The starting design is a 66-residue helical minibinder set against YceI, a polyisoprenoid-binding protein from Streptoalloteichus. All structures and binding effects described here are computed, with none measured.

Target sequence: MTTDSLPTTASTTPAPGRWVVDPTHSSVEFVVRHLFSRMRGRFNDYEGVVVIDEDPSRSTVEAVVRTGSVDTAIAARDEHLRGEEFLQADQFPEMRFRSTGVRLTGDDRGEIDGELEIRGVTRTVTLTVEHLGTAGDPWGGTKACLSAYTEIDREEFGVSGNSPLPAGGLLVGRTVRIELNVELTQEA

Starting binder sequence: MTIEERKQAVLEAIQAAHAKAKAAGDKEKEFFLFWLIMLIEDPPSGHEFTDEDLDKLERLLEYARQ

Structure prediction before any mutation:
Amino acid sequence: MTTDSLPTTASTTPAPGRWVVDPTHSSVEFVVRHLFSRMRGRFNDYEGVVVIDEDPSRSTVEAVVRTGSVDTAIAARDEHLRGEEFLQADQFPEMRFRSTGVRLTGDDRGEIDGELEIRGVTRTVTLTVEHLGTAGDPWGGTKACLSAYTEIDREEFGVSGNSPLPAGGLLVGRTVRIELNVELTQEA
Amino acid sequence: MTIEERKQAVLEAIQAAHAKAKAAGDKEKEFFLFWLIMLIEDPPSGHEFTDEDLDKLERLLEYARQ
């Protein structure tokens, strides 16, 4: 038996071209402090496209996340998060990201600047990105795996539900950690 | 009273206060008490409540009742 039929991981970067997020093998997650605990949730409905350029720093990213798909595994809390004190999902059904710049910061590492729109408010954010690997699949396609994270202040976007505590501070944290784990499929 | 019995009693007290706030249309208390319930219903993985944790929750409940 030859090893020709096995996937390889020879490439350290995805080849130039259009790459589409595979939502069945990806996740869009967030973490927020809540008193002595942390609330972790995800969005289950999203799309994304990465266009890799010959010069990787000229690559682009666009993504859309449907706010109604918020999922913290507690239905009553999800309904609260879709409400007007948080996402107001009926009026703002989508969050959008569009990159404005890409910087390589090391082997398999980079930063993506972009505009993030939540609740109709747009702010510039920087994603810290790691390329985890690129390999062929059994069906002849190519998959690239990336992780990324950033932090935002949700109040800057009007996602402001909270209560003061009697000892000072806030019941729910303002800082939201956004954690992305994506598998990209290369378009033919 | 065991920790589990005390935890359940604290949860029930917060739930009762939440129901009252909701029925009264008191949005600020309703928000605060709802999120206190979430602390008990979604604790960190493996978290074991202590008497100190429950003391804090009871003080927050007393605050909300004012």

The binder's second helix lies across the site, presenting F31, F32, F34, W35, M38 and L39. Binder W35 sits among target H34, M39, R77, H80, L81, F86, L171 and V172. In the following loop, binder D42 forms a salt bridge with target R77, and binder F49 rests on target F36. From the third helix, binder L60 and Y63 reach target P166.

Each candidate mutates the parent, the best design so far, and is compared with it.

## Candidate 1: L60F

Q: Binder L60, in the third helix, packs against target P166. What does L60F do?

A: The mutation is predicted to be neutral, so the parent stays. The ring reaches target L35 and L165 as well as P166. There seems to be room for a larger hydrophobic residue, but little reward for it.

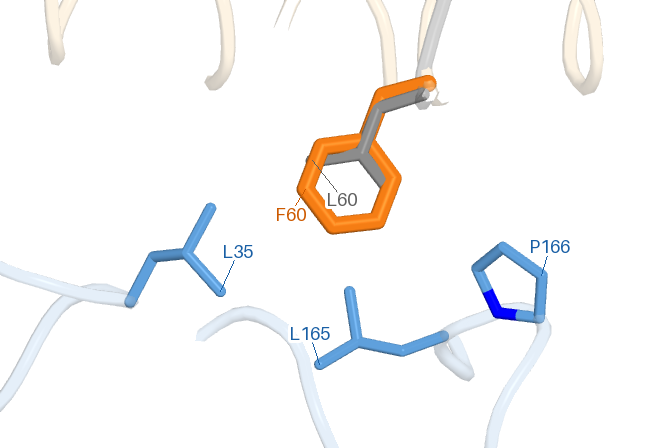
L60F beside target L35, L165 and P166, with the old side chain gray, the new one orange and target residues blue. These views use one predicted model apiece and draw its polar contacts as dashes; the text goes by what most predictions agree on, which may be fewer bonds.

## Candidate 2: F31S and L36F

Q: In the second helix, binder F31 lies against target H80, E85, F86, G161 and N162, while binder L36 grazes target L171. How do F31S and L36F fare together?

A: The candidate is predicted to bind far worse and is dropped. It has no reliable modelled placement. Serine probably leaves the ring's space empty, though added bulk at 36 could also be responsible.

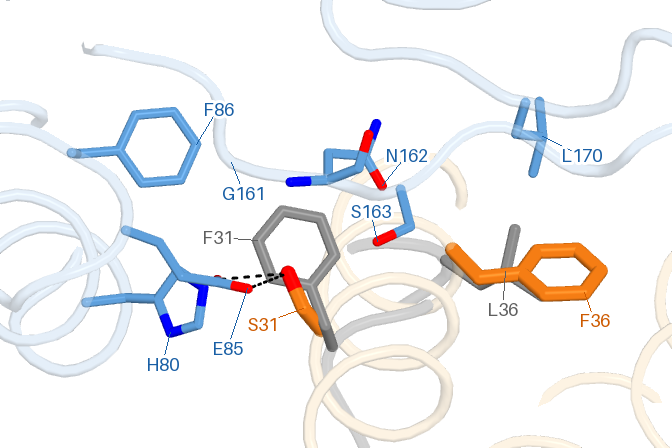
F31S and L36F, with target H80, E85, F86, G161 and N162.

## Candidate 3: F32I and Y63N

Q: Binder F32 contacts target S163 and L171, and binder Y63 rests on target P166. What follows from F32I with Y63N?

A: The pair is predicted to be deleterious and is not kept. I32 retains only target S163, N63 still meets P166, and binder W35 loses its hydrogen bond to target H80. Either lost ring may have supplied useful nonpolar surface.

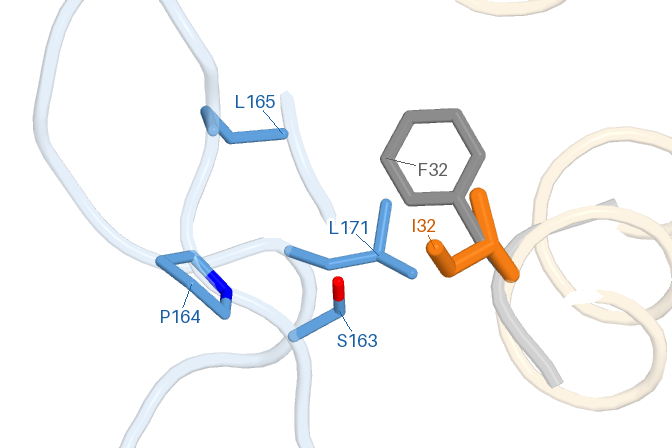
F32I near target S163, P164, L165 and L171.

## Candidate 4: F32L

Q: With binder F32 again starting against target S163 and L171, what is the effect of F32L alone?

A: It is predicted to bind better and becomes the parent. L32 keeps target L171 and gives up S163. Elsewhere, binder L60 gains target L165, while binder W35 loses target V172. Leucine may fit a little more comfortably beside the nonpolar L171, though the contacts give no clear explanation.

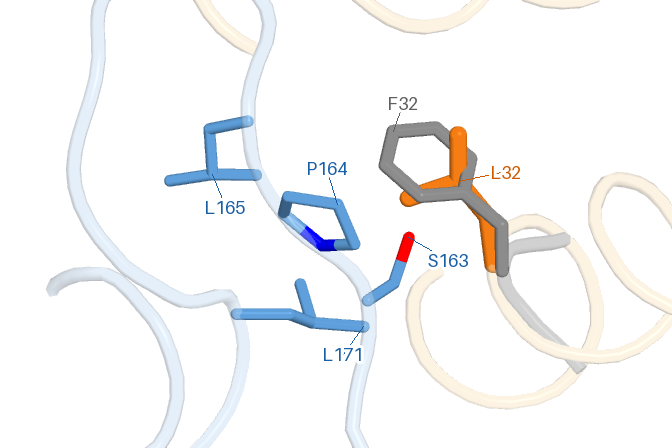
F32L with target S163, P164, L165 and L171.

## Candidate 5: L36K

Q: Binder L36 only brushes target L35 and L171. How does L36K compare?

A: Predicted binding is much worse, and the parent stands. The candidate cannot be placed on the target with confidence. Lysine may bring a charge into greasy surroundings, or disturb the binder's own packing.

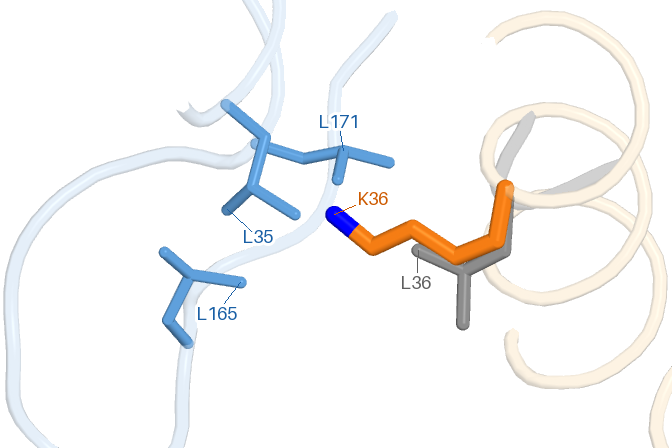
L36K laid onto the earlier design's pose, near target L35, L165 and L171.

## Candidate 6: W35N

Q: Binder W35 packs among target H34, M39, R77, H80, L81, F86 and L171, with hydrogen bonds to H80 and, through backbone, to H34. What happens with W35N?

A: This mutation is predicted to be strongly deleterious and is discarded. No dependable pose emerges. Asparagine can form hydrogen bonds, but it is probably much too small and polar to fill the pocket that the indole ring occupies.

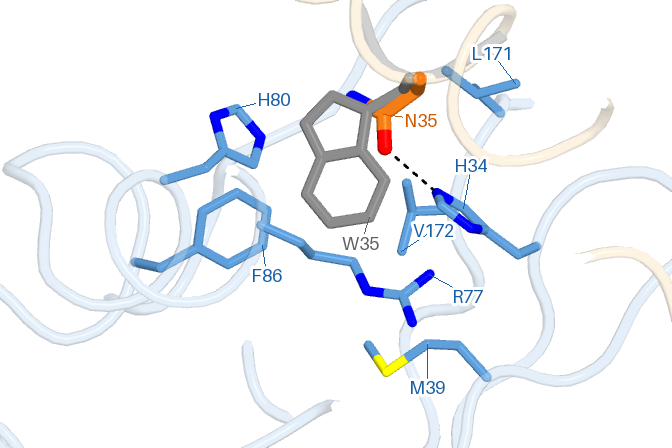
W35N among target H34, M39, R77, H80, F86, L171 and V172.

## Candidate 7: L32V and D53N

Q: Binder L32 leans on target L171, and binder D53, in the third helix, meets target F36. What comes of L32V with D53N?

A: The combination is predicted to bind far worse, leaving the parent in place. V32 only skims target S163 and L171, N53 stays on F36, and binder W35 regains target V172. Valine may be too short and less suited to a helix, but the lost charge at 53 could matter too.

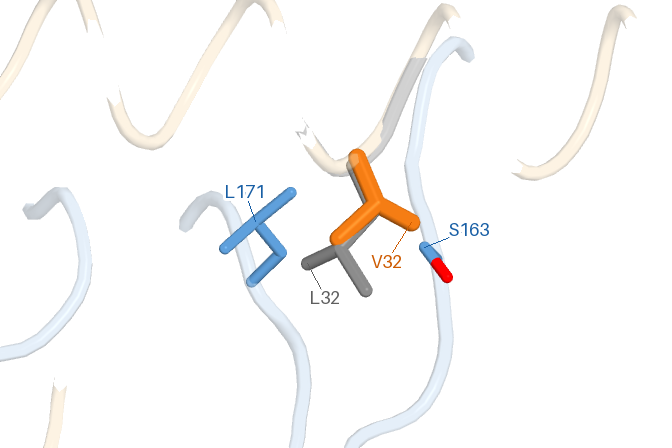
L32V beside target S163 and L171.

## Candidate 8: F31M

Q: Binder F31 is surrounded by target H80, E85, F86 and the G161 to S163 stretch. What does F31M do?

A: A large loss of binding is predicted, and the mutation is dropped. The binder's placement becomes uncertain. Since methionine is also hydrophobic, the position probably depends on the flat, rigid shape of a ring near target H80 and F86.

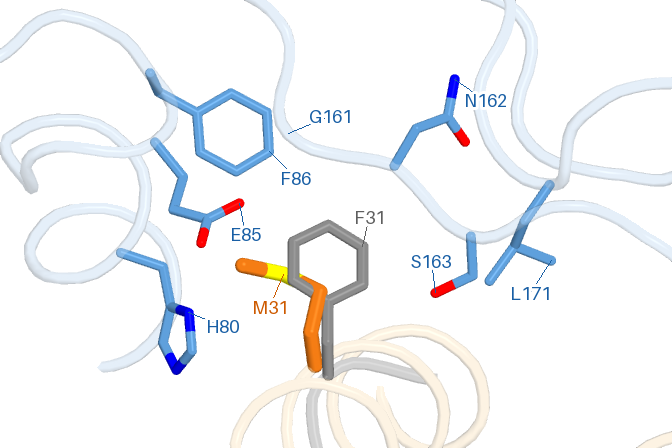
F31M with target H80, E85, F86, G161, N162 and S163.

## Candidate 9: D53T

Q: Binder D53 sits against target F36. How does D53T fare by itself?

A: It is predicted to be strongly deleterious, so D53 stays. T53 still touches target F36, but binder F49 loses that residue, binder L39 loses target H34, and binder L60 loses target L165. These scattered losses suggest that aspartate helps position the binder's loop and third helix. The change at 53 might therefore also have hurt candidate 7.

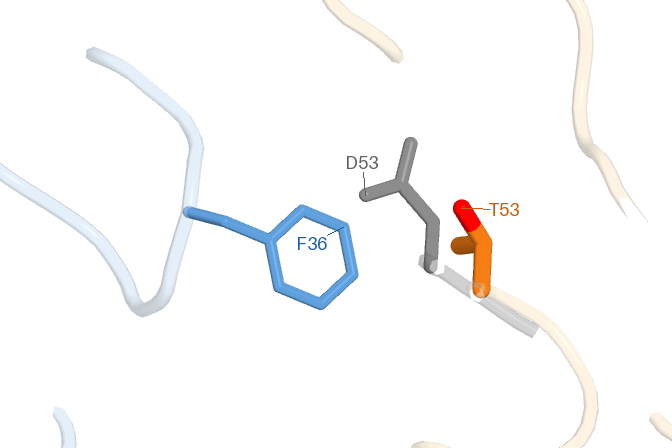
D53T next to target F36.

## Candidate 10: K56E

Q: Binder K56, in the third helix, lies against target F36. What is the result of reversing its charge with K56E?

A: The reversal is predicted to be beneficial and is carried forward. E56 rests on target L35 instead, with no salt bridge to explain the gain. One possibility is that lysine's positive charge is unwelcome at a site containing several arginines.

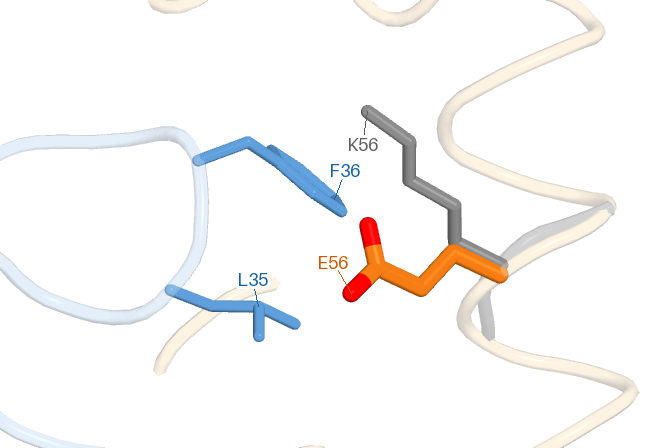
K56E beside target L35 and F36.

## Candidate 11: E41L and P44Q

Q: Binder E41, at the end of the second helix, grazes target I74, and binder P44, in the loop, brushes target T72 and A73. What do E41L and P44Q do together?

A: This candidate is predicted to bind better and takes over as parent. Q44 hydrogen-bonds to the backbone of target R40 and T72 and packs against A73, while L41 remains in slight contact with I74. Binder P43 gains target I74, and binder W35 recovers target V172. The new bonds, a freer loop or the removal of a charge beside I74 could each help, so neither mutation can take the credit.

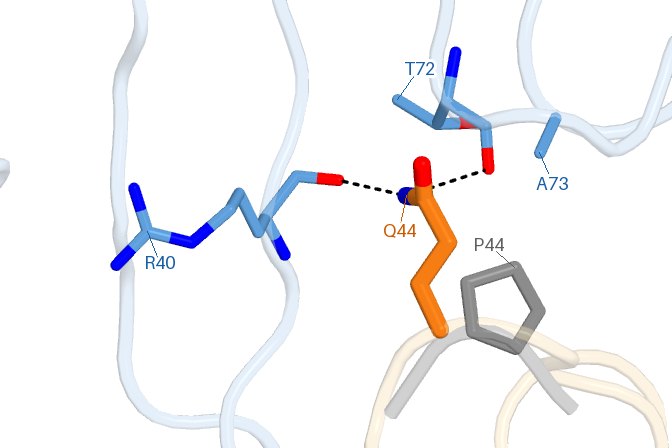
P44Q with target R40, T72 and A73.

## Candidate 12: Q44N

Q: Binder Q44 bonds to the backbone of target R40 and T72 and touches A73. What happens when Q44N shortens it?

A: The effect is predicted to be neutral, and Q44 is retained. N44 loses those bonds and merely grazes target T72 and A73, while binder W35 slips off target V172. The glutamine's hydrogen bonds therefore seem unlikely to be the main source of the previous gain.

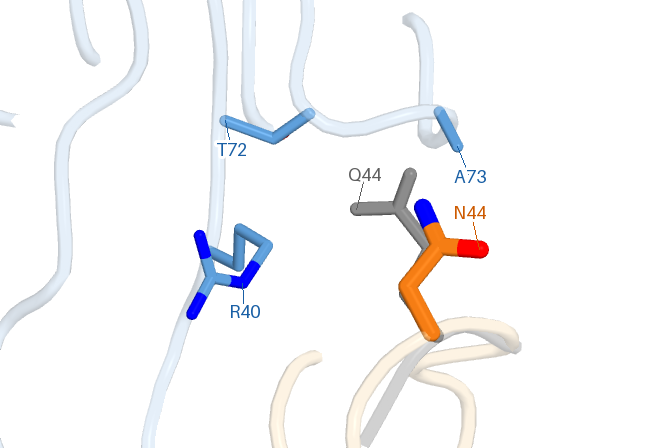
Q44N near target R40, T72 and A73.

## Candidate 13: L39Y

Q: Binder L39, in the second helix, packs against target H34, L35 and F36. How does L39Y compare?

A: Tyrosine is predicted to bind worse and is not kept. It holds those contacts and adds target S37. Binder E56 gains target F36, but binder H47, F49 and D53 all lose it. The larger side chain probably disrupts the way these residues gather around the target's ring.

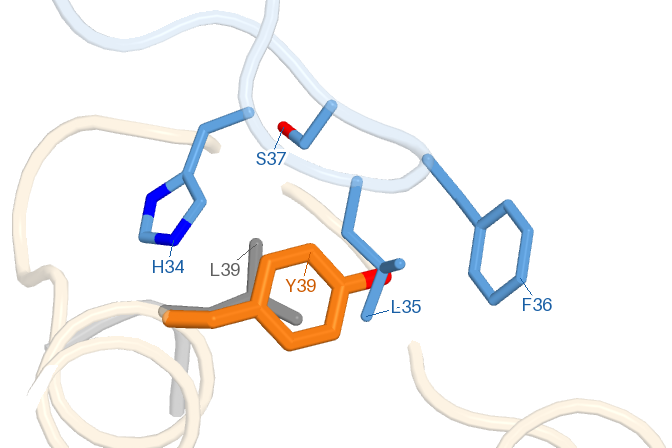
L39Y against target H34, L35, F36 and S37.

## Candidate 14: M38E

Q: Binder M38, in the second helix, lies on target I74 and R77. What does M38E do?

A: The mutation is predicted to be deleterious, and the parent is unchanged. E38 touches the same residues but forms no salt bridge with target R77, which already pairs with binder D42. Methionine probably suits I74 and the arginine's hydrocarbon stem better than a carboxylate does.

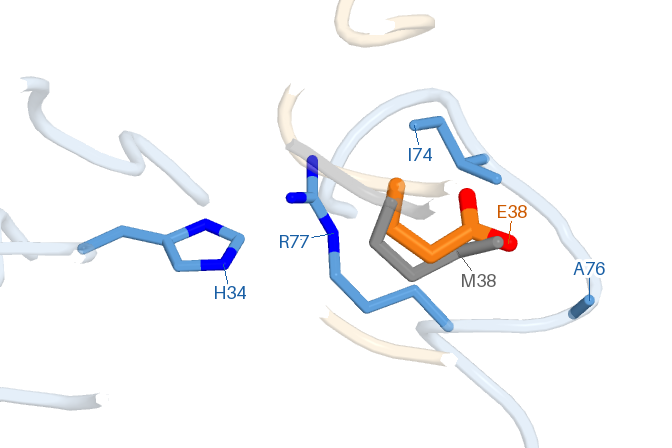
M38E with target H34, I74, A76 and R77.

## Candidate 15: F31Y and L60N

Q: Binder F31 nestles among target H80, E85, F86 and G161 to S163, while binder L60 covers target L35, L165 and P166. What follows from F31Y with L60N?

A: Worse binding is predicted, so neither is adopted. Y31 hydrogen-bonds to target E85 and the backbone of N162 but no longer packs against H80, F86 or G161. N60 hardly reaches its former partners. Binder F34 loses target R77 and binder W35 loses target V172, though binder L39 gains target S37. Lost nonpolar packing at either mutated position may outweigh the new bonds.

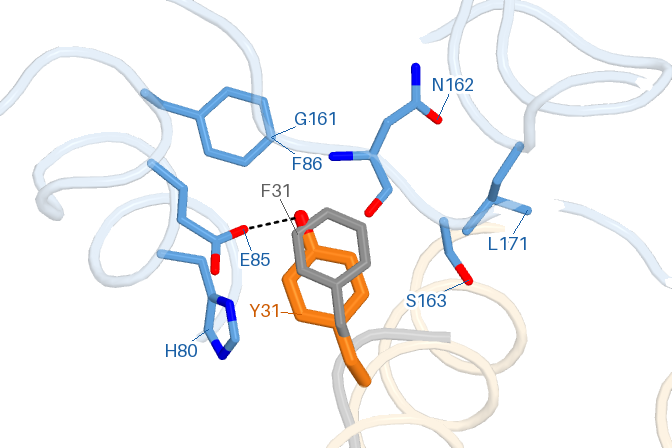
F31Y with target H80, E85, F86, N162 and S163.

## Candidate 16: M38W and L57A

Q: Binder M38 contacts target I74 and R77, and binder L57, in the third helix, contacts target F36. How do M38W and L57A fare?

A: Together they are predicted to bind far worse and are discarded. W38 spreads onto target A76 and H80, while binder F34 loses its contacts with target A76, R77 and H80. A57 has no lasting target contact. Tryptophan seems to displace its neighbour, and alanine may leave a gap beside target F36, but their effects cannot be separated.

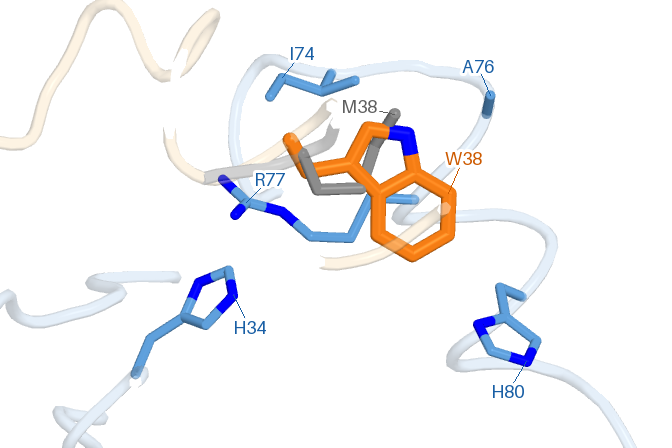
M38W near target I74, A76, R77 and H80.

## Candidate 17: E30D and L32F

Q: Binder E30, in the second helix, makes no consistent target contact, and binder L32 touches target L171. What is the effect of E30D with L32F?

A: The pair is predicted to be neutral, and the parent stays. D30 remains off the target, and F32 meets target S163 instead of L171. Binder E56 loses target L35, and binder L60 loses target L165. Leucine's earlier advantage may depend on the surrounding sequence, or E30D may offset its loss.

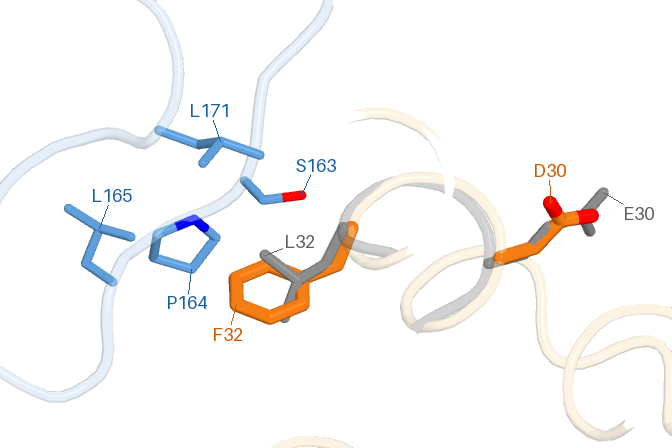
L32F and E30D, with target S163, P164, L165 and L171.

## Candidate 18: E56I

Q: Binder E56 rests against target L35. What does E56I do?

A: It is predicted to bind about as well, so E56 is kept. I56 shifts to target F36. With an acidic and a hydrophobic residue performing alike, the gain from K56E probably owes more to removing lysine than to adding a negative charge.

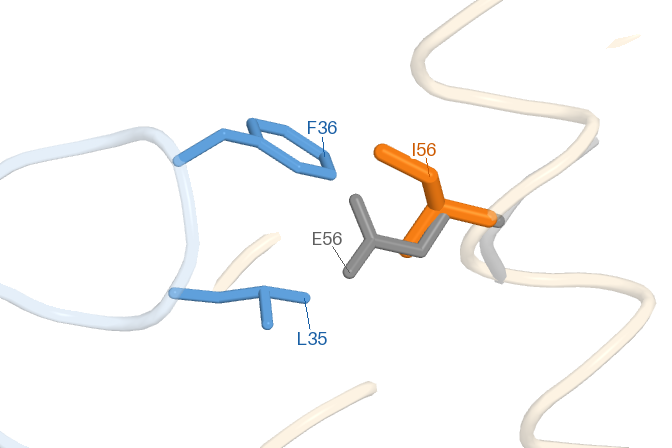
E56I beside target L35 and F36.

## The resulting design

The best design is candidate 11, which carries F32L, E41L, P44Q and K56E. It is predicted to bind far better than the starting design, and its interface is modelled with confidence.

Final binder sequence: MTIEERKQAVLEAIQAAHAKAKAAGDKEKEFLLFWLIMLILDPQSGHEFTDEDLDELERLLEYARQ

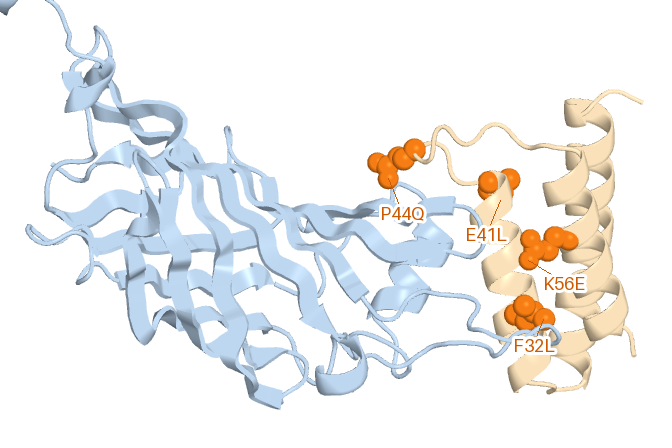
The whole final complex, with the target pale blue, the binder pale orange and side chains that differ from the start as orange spheres.

## What this target wants

The predictions favor an aromatic core on the binder's second helix: W35 in the pocket lined by target H34, M39, H80, L81 and F86, and F31 against target H80 and F86. Asparagine at 35 and methionine at 31 are each strongly disfavored.

Around that core, they favor medium-sized hydrophobic residues. Binder M38 suits target I74 and R77, and binder L39 suits target H34 to F36, whereas glutamate at 38 and tyrosine at 39 do worse. Leucine is a good choice at binder position 32, with phenylalanine competitive in one setting. Binder L36 is best left uncharged despite its light contact. Binder F34 against target A76, R77 and H80, and the salt bridge from binder D42 to target R77, persist in the final model but are never mutated.

Toward the edges, the predictions favor keeping binder D53 and its neighbours around target F36, avoiding lysine at 56, and placing leucine or phenylalanine at 60 near target P166. Binder L41 is favored together with glutamine or asparagine at 44. Throughout, extra contacts or hydrogen bonds are a poor guide when they come at the expense of existing packing.